Client: Here are the two sequences.
Target, phage integrase SAM-like domain-containing protein from Clostridium: MKRLKMTRVKNDKTFRSGFKEFISNCKVKNLREATINHYEISYKQIIKYLDENIEISDINKNTFEKFIVNVKEYSNANSQTLHTYSRDLKTIFHFFMDQEYMQRFKIILPRVDKYPIEAYTDEELEKLLKKA
Starting binder, a 65-residue minibinder: SNPEALRAVIRMLLLEVIREPDGIFFNMYERLYKIAERMSPEAAKIVDEVYMEVLKEFLAIQAQQ

Backbone model:
């Protein structure tokens, strides 16, 4: 016999709806416009690999792992982009966990591969900005 | 102390990496912001402004396709 409780119906909240709350929370906390805009762009990419209609209460560790696999198999994202999407998703999931919409679990981000160095080190960037 | 020169350098750096407004482009913004923040509040504000300008221009170009 099923223990029918949980009707706390927070189970009705979808990833899409929860993301809107996440964005509203970012605005209330006065996060920089660039950061908020990045999350909105990142969300559009994330939902290609994670159903935006999934109920938040159904999200678990397997959901995150499947997202990682889907991005690797069905996108041209390099390891930096995969890491950034995963970091953004982790941030959103932690908001859901803090709101108690979602069960807590540890989220481990994929490593960024070591590859040809990017054009500028942080020291070189600093030099360029200070010379300006 | 030359805000126009600073804007130009920041813009050049962001344009080098913008292919899509994704992780690489945002990563460059984050790095530039942290450096500029240590220089002055005015420099950090310039990074924010230029980031949004470049992003809006890029999205407008994509909409033409």
């Amino acid at each position: 016999m099923k223990r029918l409780k949980m009707t706390r119906v927070k189970n009705d909240k979808t990833f899409r709806s929860g993301f809107k709350e996440f964005i509203s929370n970012c605005k209330v906390k006065n996060l920089r416009e660039a950061t908020i805009n990045h999350y909105e762009i990142s969300y559009k990419q994330i939902i290609k690999y994670l159903d935006e209609n999934i109920e938040i209460s159904d999200i678990n560790k397997n959901t995150f792992e499947k997202f990682i696999v889907n991005v690797k198999e069905y996108s041209n994202a390099n390891s930096q982009t995969l890491h950034t999407y995963s970091r953004d998703l982790k941030t959103i999931f932690h908001f859901f966990m803090d709101q108690e919409y979602m069960q807590r679990f540890k989220i481990i981000l994929p490593r960024v591969d070591k590859y040809p160095i990017e054009a500028y080190t942080d020291e070189e960037l600093e030099k360029l900005l200070k010379k300006a | 102390s030359n805000p126009e020169a600073l804007r130009a350098v920041i813009r050049m750096l962001l344009l080098e990496v913008i292919r899509e407004p994704d992780g690489i482009f945002f990563n460059m913004y984050e790095r530039l912001y942290k450096i500029a923040e240590r220089m002055s509040p005015e420099a950090a504000k310039i990074v924010d402004e230029v980031y949004m300008e470049v992003l809006k221009e890029f999205l407008a170009i994509q909409a033409q396709q």
Which part of the target does the binder cover?

Consultant: Mostly three target helices: one through E33, N37 and I41, one through Q80, T84 and Y85, and a last one through D122, L125 and L129. Loop residues such as R32, N78, E118 and Y120 fill in between. The surface mixes greasy side chains (I41, L125, L128, L129) with charged ones (R32, E118, D122, E126). The binder is itself three helices, numbered along its own chain. All structures and effects discussed here are computed, scored at the interface by a structure prediction model, and no experiment confirms them.

Client: The first round is V9->T/L59->Q. V9 is on binder helix 1 against target L128, and L59 is on helix 3 with no steady target contact. What happens?

Consultant: The pair is expected to enhance affinity, so it becomes the template. T9 still sits against L128, and Q59 makes only a marginal contact with I41. Those contacts are too similar to explain the gain, and the round can't say which mutation brings it.

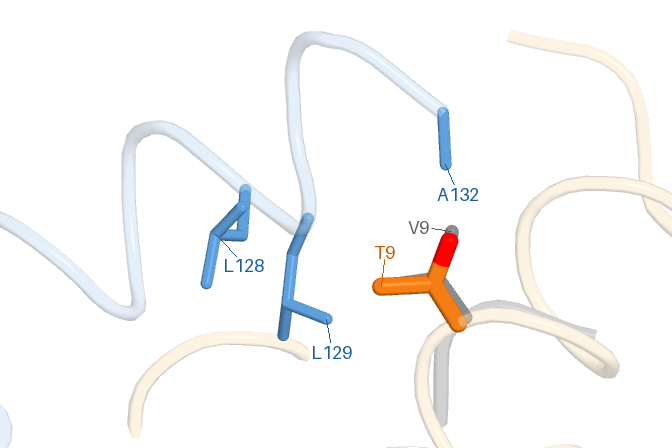
V9->T in close-up, with the old side chain in gray, the new one in orange and target residues L128, L129 and A132 in blue. In every panel, a dashed line is a polar contact in that particular model; the text goes by what most predictions agree on, which may be fewer bonds.

Client: Next is T9->V/N27->H/M52->F. That restores valine at 9, changes N27 on helix 2, which lies against Q80, and changes M52 on helix 3, which lies against E33, A34 and N37.

Consultant: The modelled interface improves again, and all three mutations are carried forward. V9 keeps L128, H27 forms an H-bond with E118, and F52 covers the same three residues as M52. Elsewhere, S1, E16 and D48 each lose a polar contact. A flat aromatic ring may suit the E33/A34/N37 surface better than a flexible methionine, but this round doesn't separate that from the other two changes.

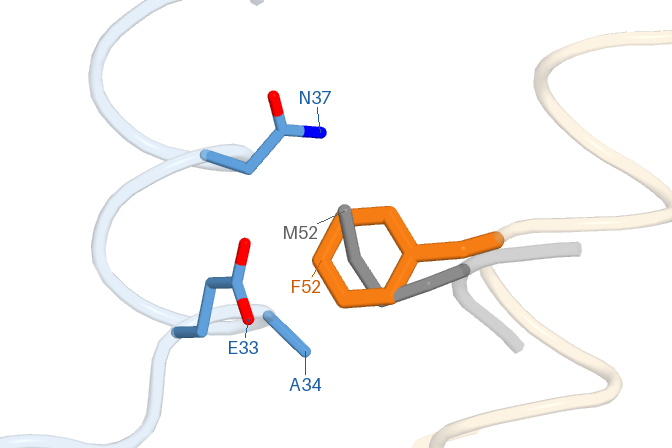
M52->F beside target residues E33, A34 and N37.

Client: Then E30->L/Y33->L/Y51->K. In the starting design E30 on helix 2 pairs with R87, its neighbour Y33 lies on R32, and Y51 on helix 3 lies on A34.

Consultant: It underperforms in silico by a wide margin, and the template stays as it is. The model finds no reliable placement for this variant, so there are no new contacts to interpret. The three mutations together remove a negative charge and two aromatic rings and add a positive charge, and any of these could be responsible.

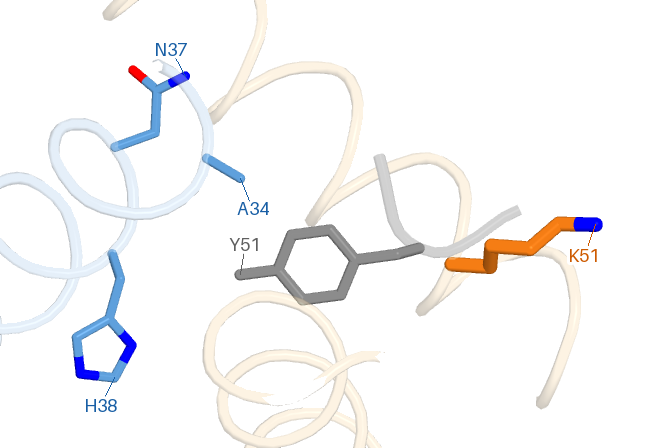
Y51->K, drawn with target residues A34, N37 and H38.

Client: What about V9->E/Y33->R/K34->R? The first is on helix 1 and the other two are on helix 2, where K34 has no steady target contact.

Consultant: It is expected to reduce affinity, and the template is kept. E9 still reaches L128, and R34 gains a salt bridge with D122. R33, however, lies against R32, a like charge, while Y29 loses its H-bond to that same arginine. Repulsion between the two arginines is a plausible cost, though the glutamate beside L128 could matter just as much.

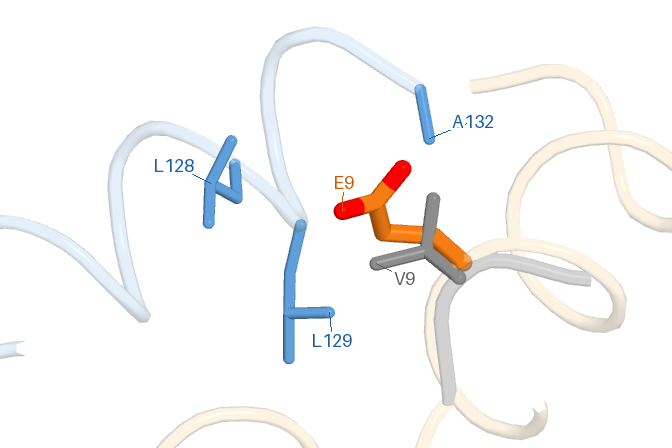
V9->E near target residues L128, L129 and A132.

Client: M12->Q/Y51->R is next. M12 on helix 1 makes a marginal contact with Y120, and Y51 again faces A34.

Consultant: The predicted affinity falls sharply, and neither mutation is kept. Once more the model can't place the binder with confidence, so the contacts say nothing. Both rounds that put a positive charge at 51 end this way, which suggests the position prefers tyrosine, but each time other mutations come along.

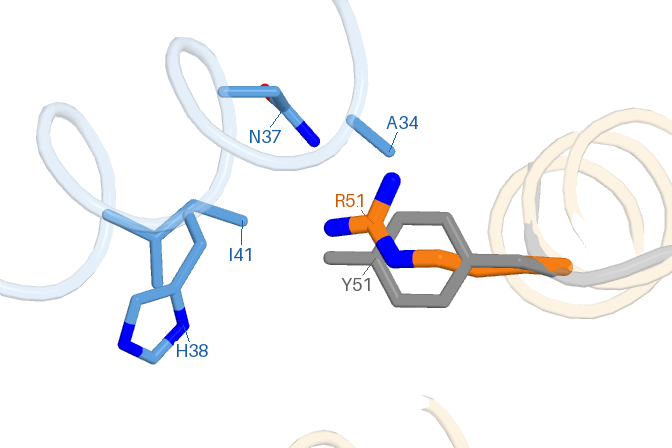
Y51->R, shown with target residues A34, N37, H38 and I41.

Client: Now a single mutation, D22->F. D22 sits in the loop between helices 1 and 2 and has only slight contact with H38 and Y85.

Consultant: D22->F outperforms the template in silico and replaces it. F22 lies against H38, I41, S42, T81, T84 and Y85, and the backbone at position 22 H-bonds to T81 and T84. The neighbouring P21 also picks up N78 and Q80. The likely reason is that a large aromatic side chain can fill this partly greasy pocket, where a small charged aspartate finds little to hold.

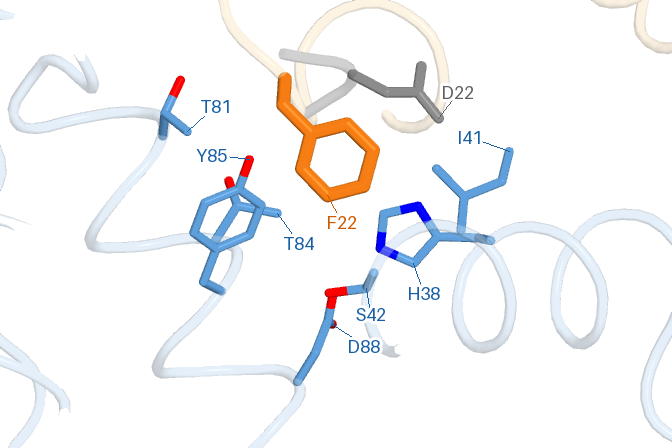
D22->F among target residues H38, I41, S42, T81, T84, Y85 and D88.

Client: Next comes A5->Y/M12->W/Y29->W. A5 on helix 1 touches A132, M12 has no steady contact in this template, and Y29 on helix 2 H-bonds to R32 and lies on A34.

Consultant: The modelled interface deteriorates badly, so the template doesn't change. Y5 keeps A132 and W12 gains Y120, but W29 keeps only A34 and loses the H-bond to R32. Y33 takes up an H-bond to R32 instead, while P21 and F22 lose some of their contacts. Three bulkier side chains at once may be hard to fit, though the round doesn't show which one does the harm.

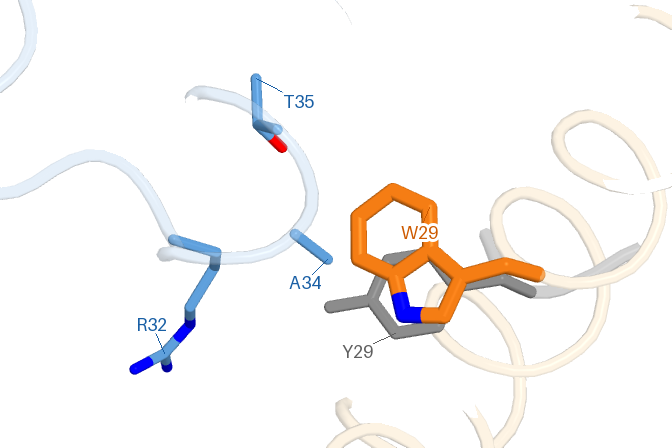
Y29->W, with target residues R32, A34 and T35.

Client: A36->S, alone. A36 is on helix 2 and only grazes L129.

Consultant: It is expected to reduce affinity, and alanine stays. S36 grazes L129 just as A36 does. The losses are elsewhere: L13 leaves L128, and P21 leaves N78 and Q80. Serine is a little larger and more polar than alanine, but the local contacts don't explain the drop.

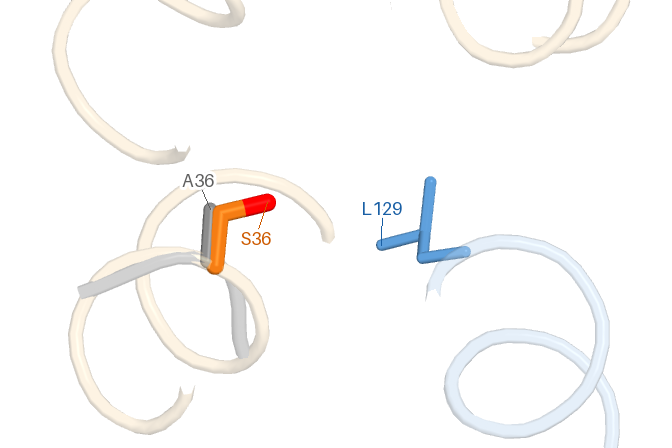
A36->S next to target residue L129.

Client: F52->S, also alone, on helix 3 against E33, A34 and N37.

Consultant: F52->S underperforms by a wide margin in silico, and F52 remains in the template. S52 has no steady target contact, so all three residues are left uncovered at this position. New polar contacts appear elsewhere, including salt bridges from E30 to R87 and from D48 to R32, but they don't make up for it. The simplest inference is that serine is too small to replace the ring.

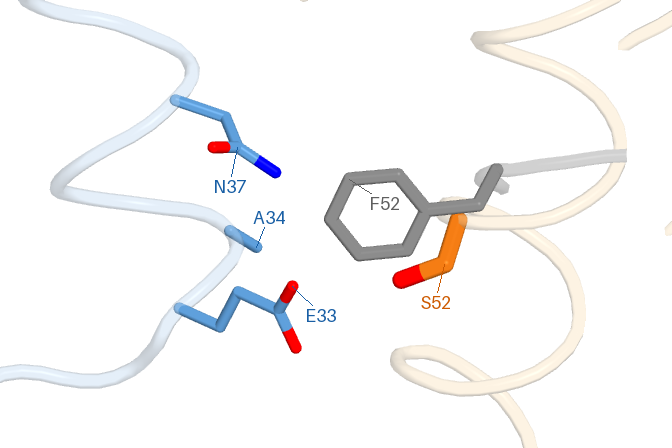
F52->S facing target residues E33, A34 and N37.

Client: Same position, F52->M, which puts back the starting residue.

Consultant: The computed affinity drops heavily here too, and the mutation is dropped. M52 still touches E33, A34 and N37, so contact alone doesn't account for the fall. The backbone at F22 also loses its H-bonds to T81 and T84. With only this residue changed, the result favors phenylalanine over methionine in this template, perhaps because the aromatic ring suits the surface better.

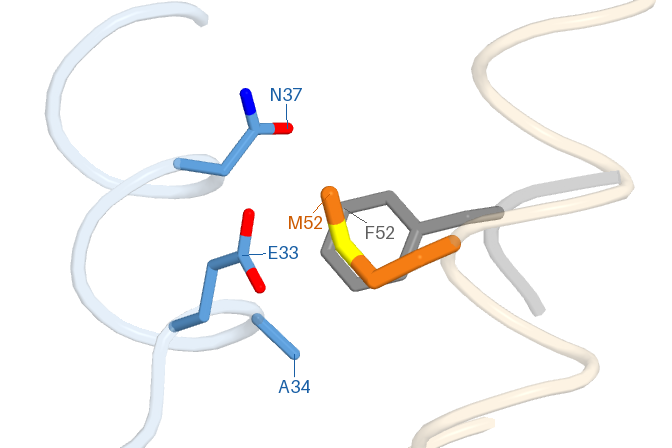
F52->M at target residues E33, A34 and N37.

Client: Back to the loop with F22->K.

Consultant: It is expected to reduce affinity greatly, and F22 stays. K22 has no steady contact with the target, so the whole set from H38 to Y85 is lost along with the backbone H-bonds to T81 and T84. A charged, flexible lysine probably can't replace an aromatic ring in this pocket.

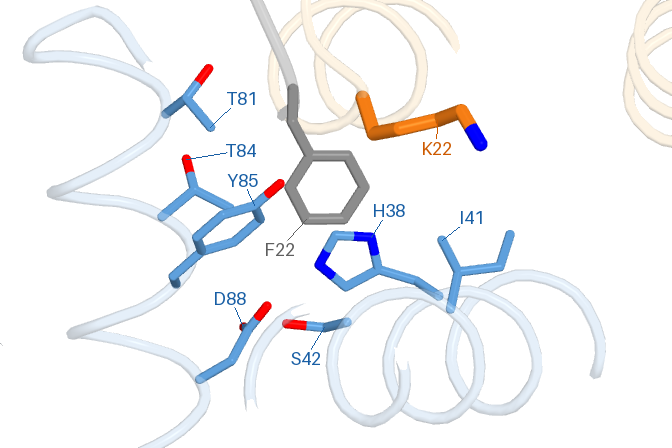
F22->K, with target residues H38, I41, S42, T81, T84, Y85 and D88.

Client: F26->Q/Y29->W/R31->I is all on helix 2. F26 lies on A34, T35 and H38, and R31 forms salt bridges with E118 and D122.

Consultant: The modelled interface deteriorates severely, and none of the three is kept. Q26 gains an H-bond to H38 but gives up A34 and T35. W29 loses the H-bond to R32, although Y33 gains one. I31 keeps L125 but gives up both salt bridges and the H-bond to the backbone of Y120. Losing a positive charge opposite two acidic residues is a likely part of the cost, but the round can't isolate it.

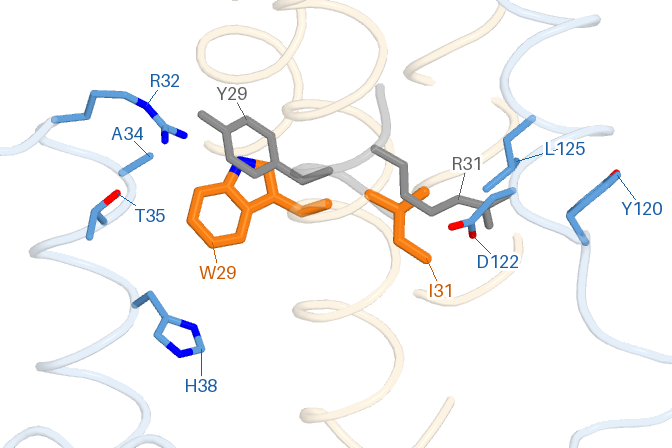
R31->I and Y29->W, with target residues R32, A34, T35, H38, Y120, D122 and L125.

Client: Then L13->A/Y33->F/I35->S. L13 on helix 1 lies on Y120, L125 and L128, and I35 on helix 2 lies on L125, E126 and L129.

Consultant: This one underperforms the template in silico, which is therefore retained. A13 only grazes L125, and S35 keeps E126 but loses both leucines. F33 still lies on R32, much as Y33 does. Swapping two greasy side chains for smaller ones probably weakens the hold on the leucine patch, though their separate shares are unknown.

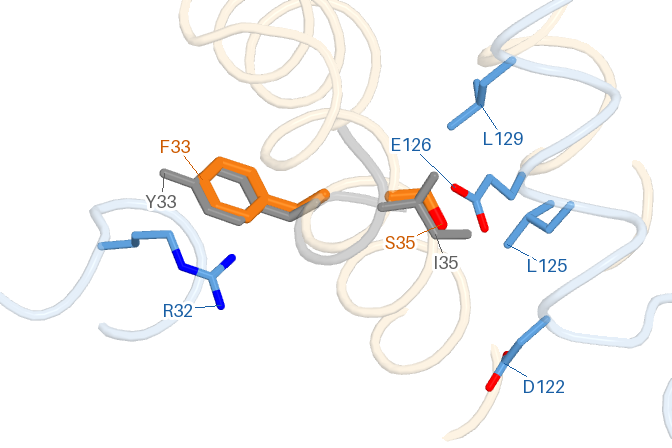
I35->S and Y33->F near target residues R32, D122, L125, E126 and L129.

Client: Q59->H on its own. Q59 is on helix 3, just reaching I41.

Consultant: It is expected to reduce affinity, so glutamine is kept. H59 has no steady target contact, but Q59 has very little to lose. P21 loses N78 and Q80, and F22 loses S42, well away from the mutation in sequence. The contacts give no clear reason for the result.

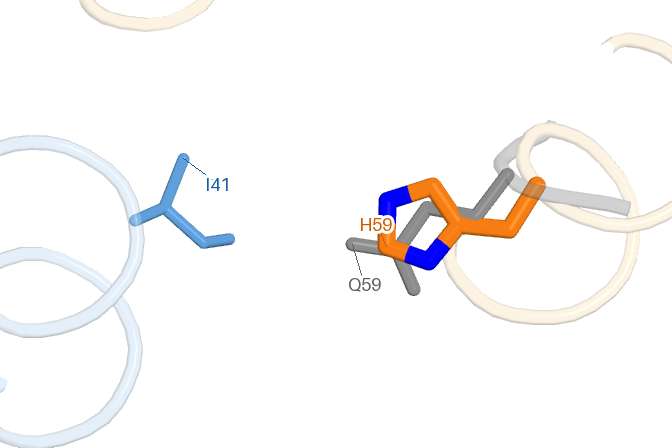
Q59->H and target residue I41.

Client: L6->V/F22->S pairs helix 1 with the loop. L6 lies on L129 and A132.

Consultant: The modelled interface deteriorates, and the template holds. V6 only grazes L129 and A132, and S22 only grazes I41 and Y85, without the backbone H-bonds. S1 and N2 gain H-bonds near the end of the target chain, and V9 gains L129. Both new side chains are smaller, so lost packing is a reasonable inference, but the two effects can't be separated.

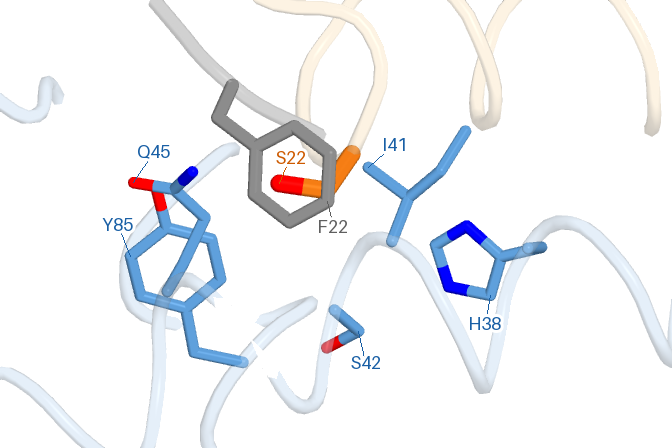
F22->S, with the old binder laid onto the new pose and target residues H38, I41, S42, Q45 and Y85.

Client: Position 36 again, this time A36->R.

Consultant: The predicted affinity falls by a large margin, and A36 stays. R36 makes fuller contact with L129, but L6 loses its own contact with that leucine, and P21 loses N78 and Q80. A long, charged side chain may simply be too big for this spot.

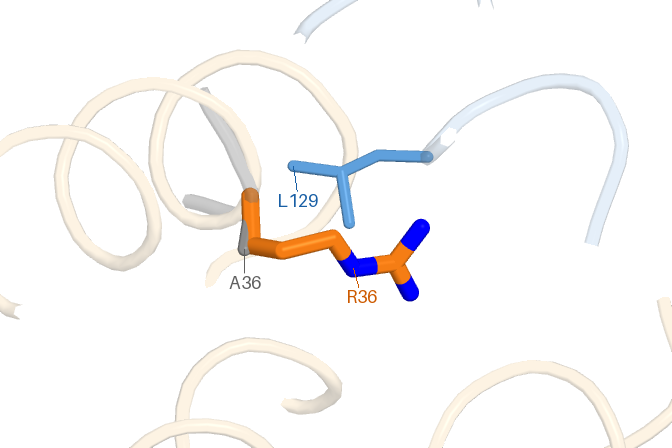
A36->R against target residue L129.

Client: And A36->L, a greasy side chain at the same position?

Consultant: It is also expected to reduce affinity, though less severely than arginine, and the template is unchanged. L36 lies firmly on L129, yet L13 loses L128 and P21 again loses N78 and Q80. Serine, arginine and leucine are all larger than alanine and all do worse, so limited space is the inference that fits the three.

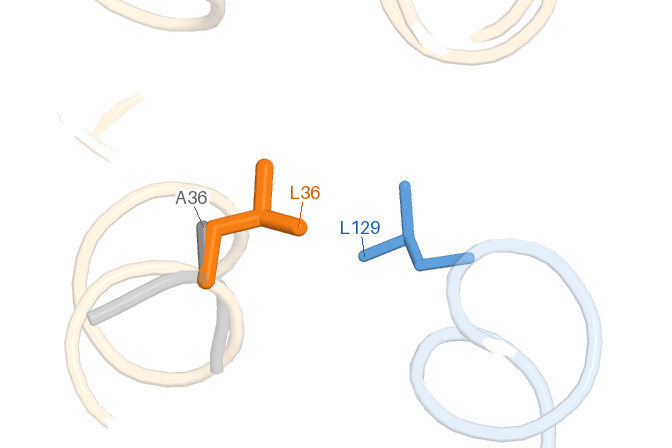
A36->L against target residue L129.

Client: I35->V/Q59->H combines a slightly smaller side chain on helix 2 with the histidine on helix 3.

Consultant: The pair underperforms in silico and isn't adopted. V35 keeps E126 and L129 but loses L125. H59 does lie on I41 this time, and the result is still worse, so contact with I41 isn't what decides position 59. Q59->H is also unfavorable alone, which leaves the effect of I35->V unknown.

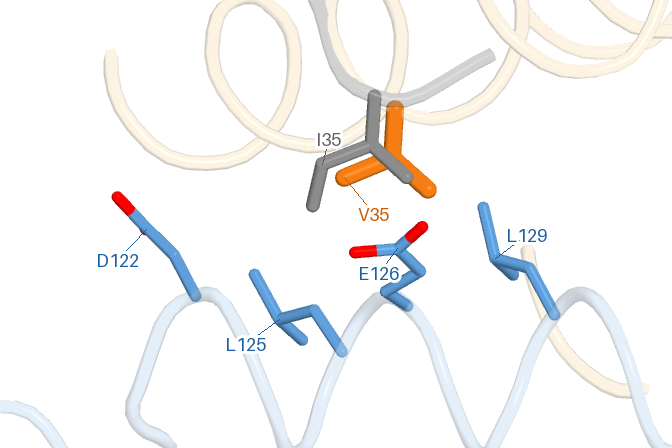
I35->V, with target residues D122, L125, E126 and L129.

Client: Which design comes out best overall, and what does this target want from a binder?

Consultant: The best is the template set by D22->F, which none of the later rounds improves on.
Final binder: SNPEALRAVIRMLLLEVIREPFGIFFHMYERLYKIAERMSPEAAKIVDEVYFEVLKEFQAIQAQQ
It differs from the start by D22->F, N27->H, M52->F and L59->Q, with valine back at position 9, and it is expected to bind far more strongly than the starting design.

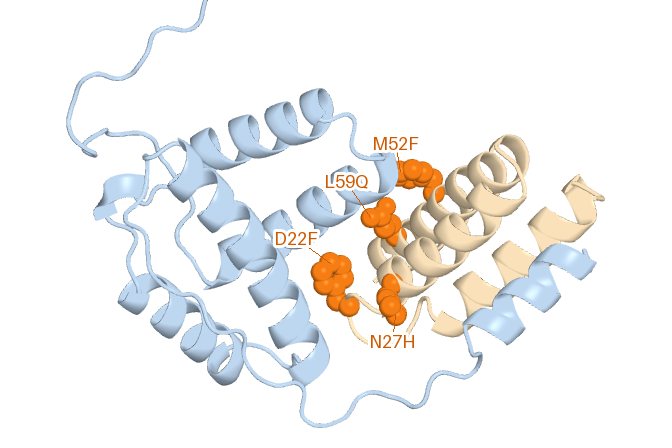
The whole final complex, with the target in pale blue, the binder in pale orange and the side chains that differ from the start as orange spheres.

Client: Which positions matter most?

Consultant: The clearest evidence is at 22 and 52. The predictions favor phenylalanine at 22, in the pocket lined by H38, I41, T81, T84 and Y85. Aspartate and lysine both do worse there as single changes, and serine does worse alongside L6->V. They also favor phenylalanine at 52, over E33, A34 and N37, where methionine and serine each cost a great deal.

Client: And the rest of the interface?

Consultant: Position 36 is best left as alanine, even though larger side chains touch L129 more. Glutamine is preferred to histidine at 59, for reasons the contacts don't show. Other lessons are less certain because the mutations come in groups. L6, L13 and I35 look worth keeping as greasy side chains against L125, L128, L129 and A132. R31 appears to suit the acidic pair E118 and D122, and Y29 the H-bond with R32. H27 is part of an improving round, but its H-bond to E118 is absent from the final interface, so its role is unclear.

Client: What should a designer avoid?

Consultant: The predictions speak against lysine in the pocket at 22, small side chains at 22 or 52, and anything bulkier than alanine at 36. More tentatively, they caution against a positive charge at 51, or at 33 beside R32. A new contact is also no guarantee: R36, L36 and H59 can all gain one in rounds that still score worse.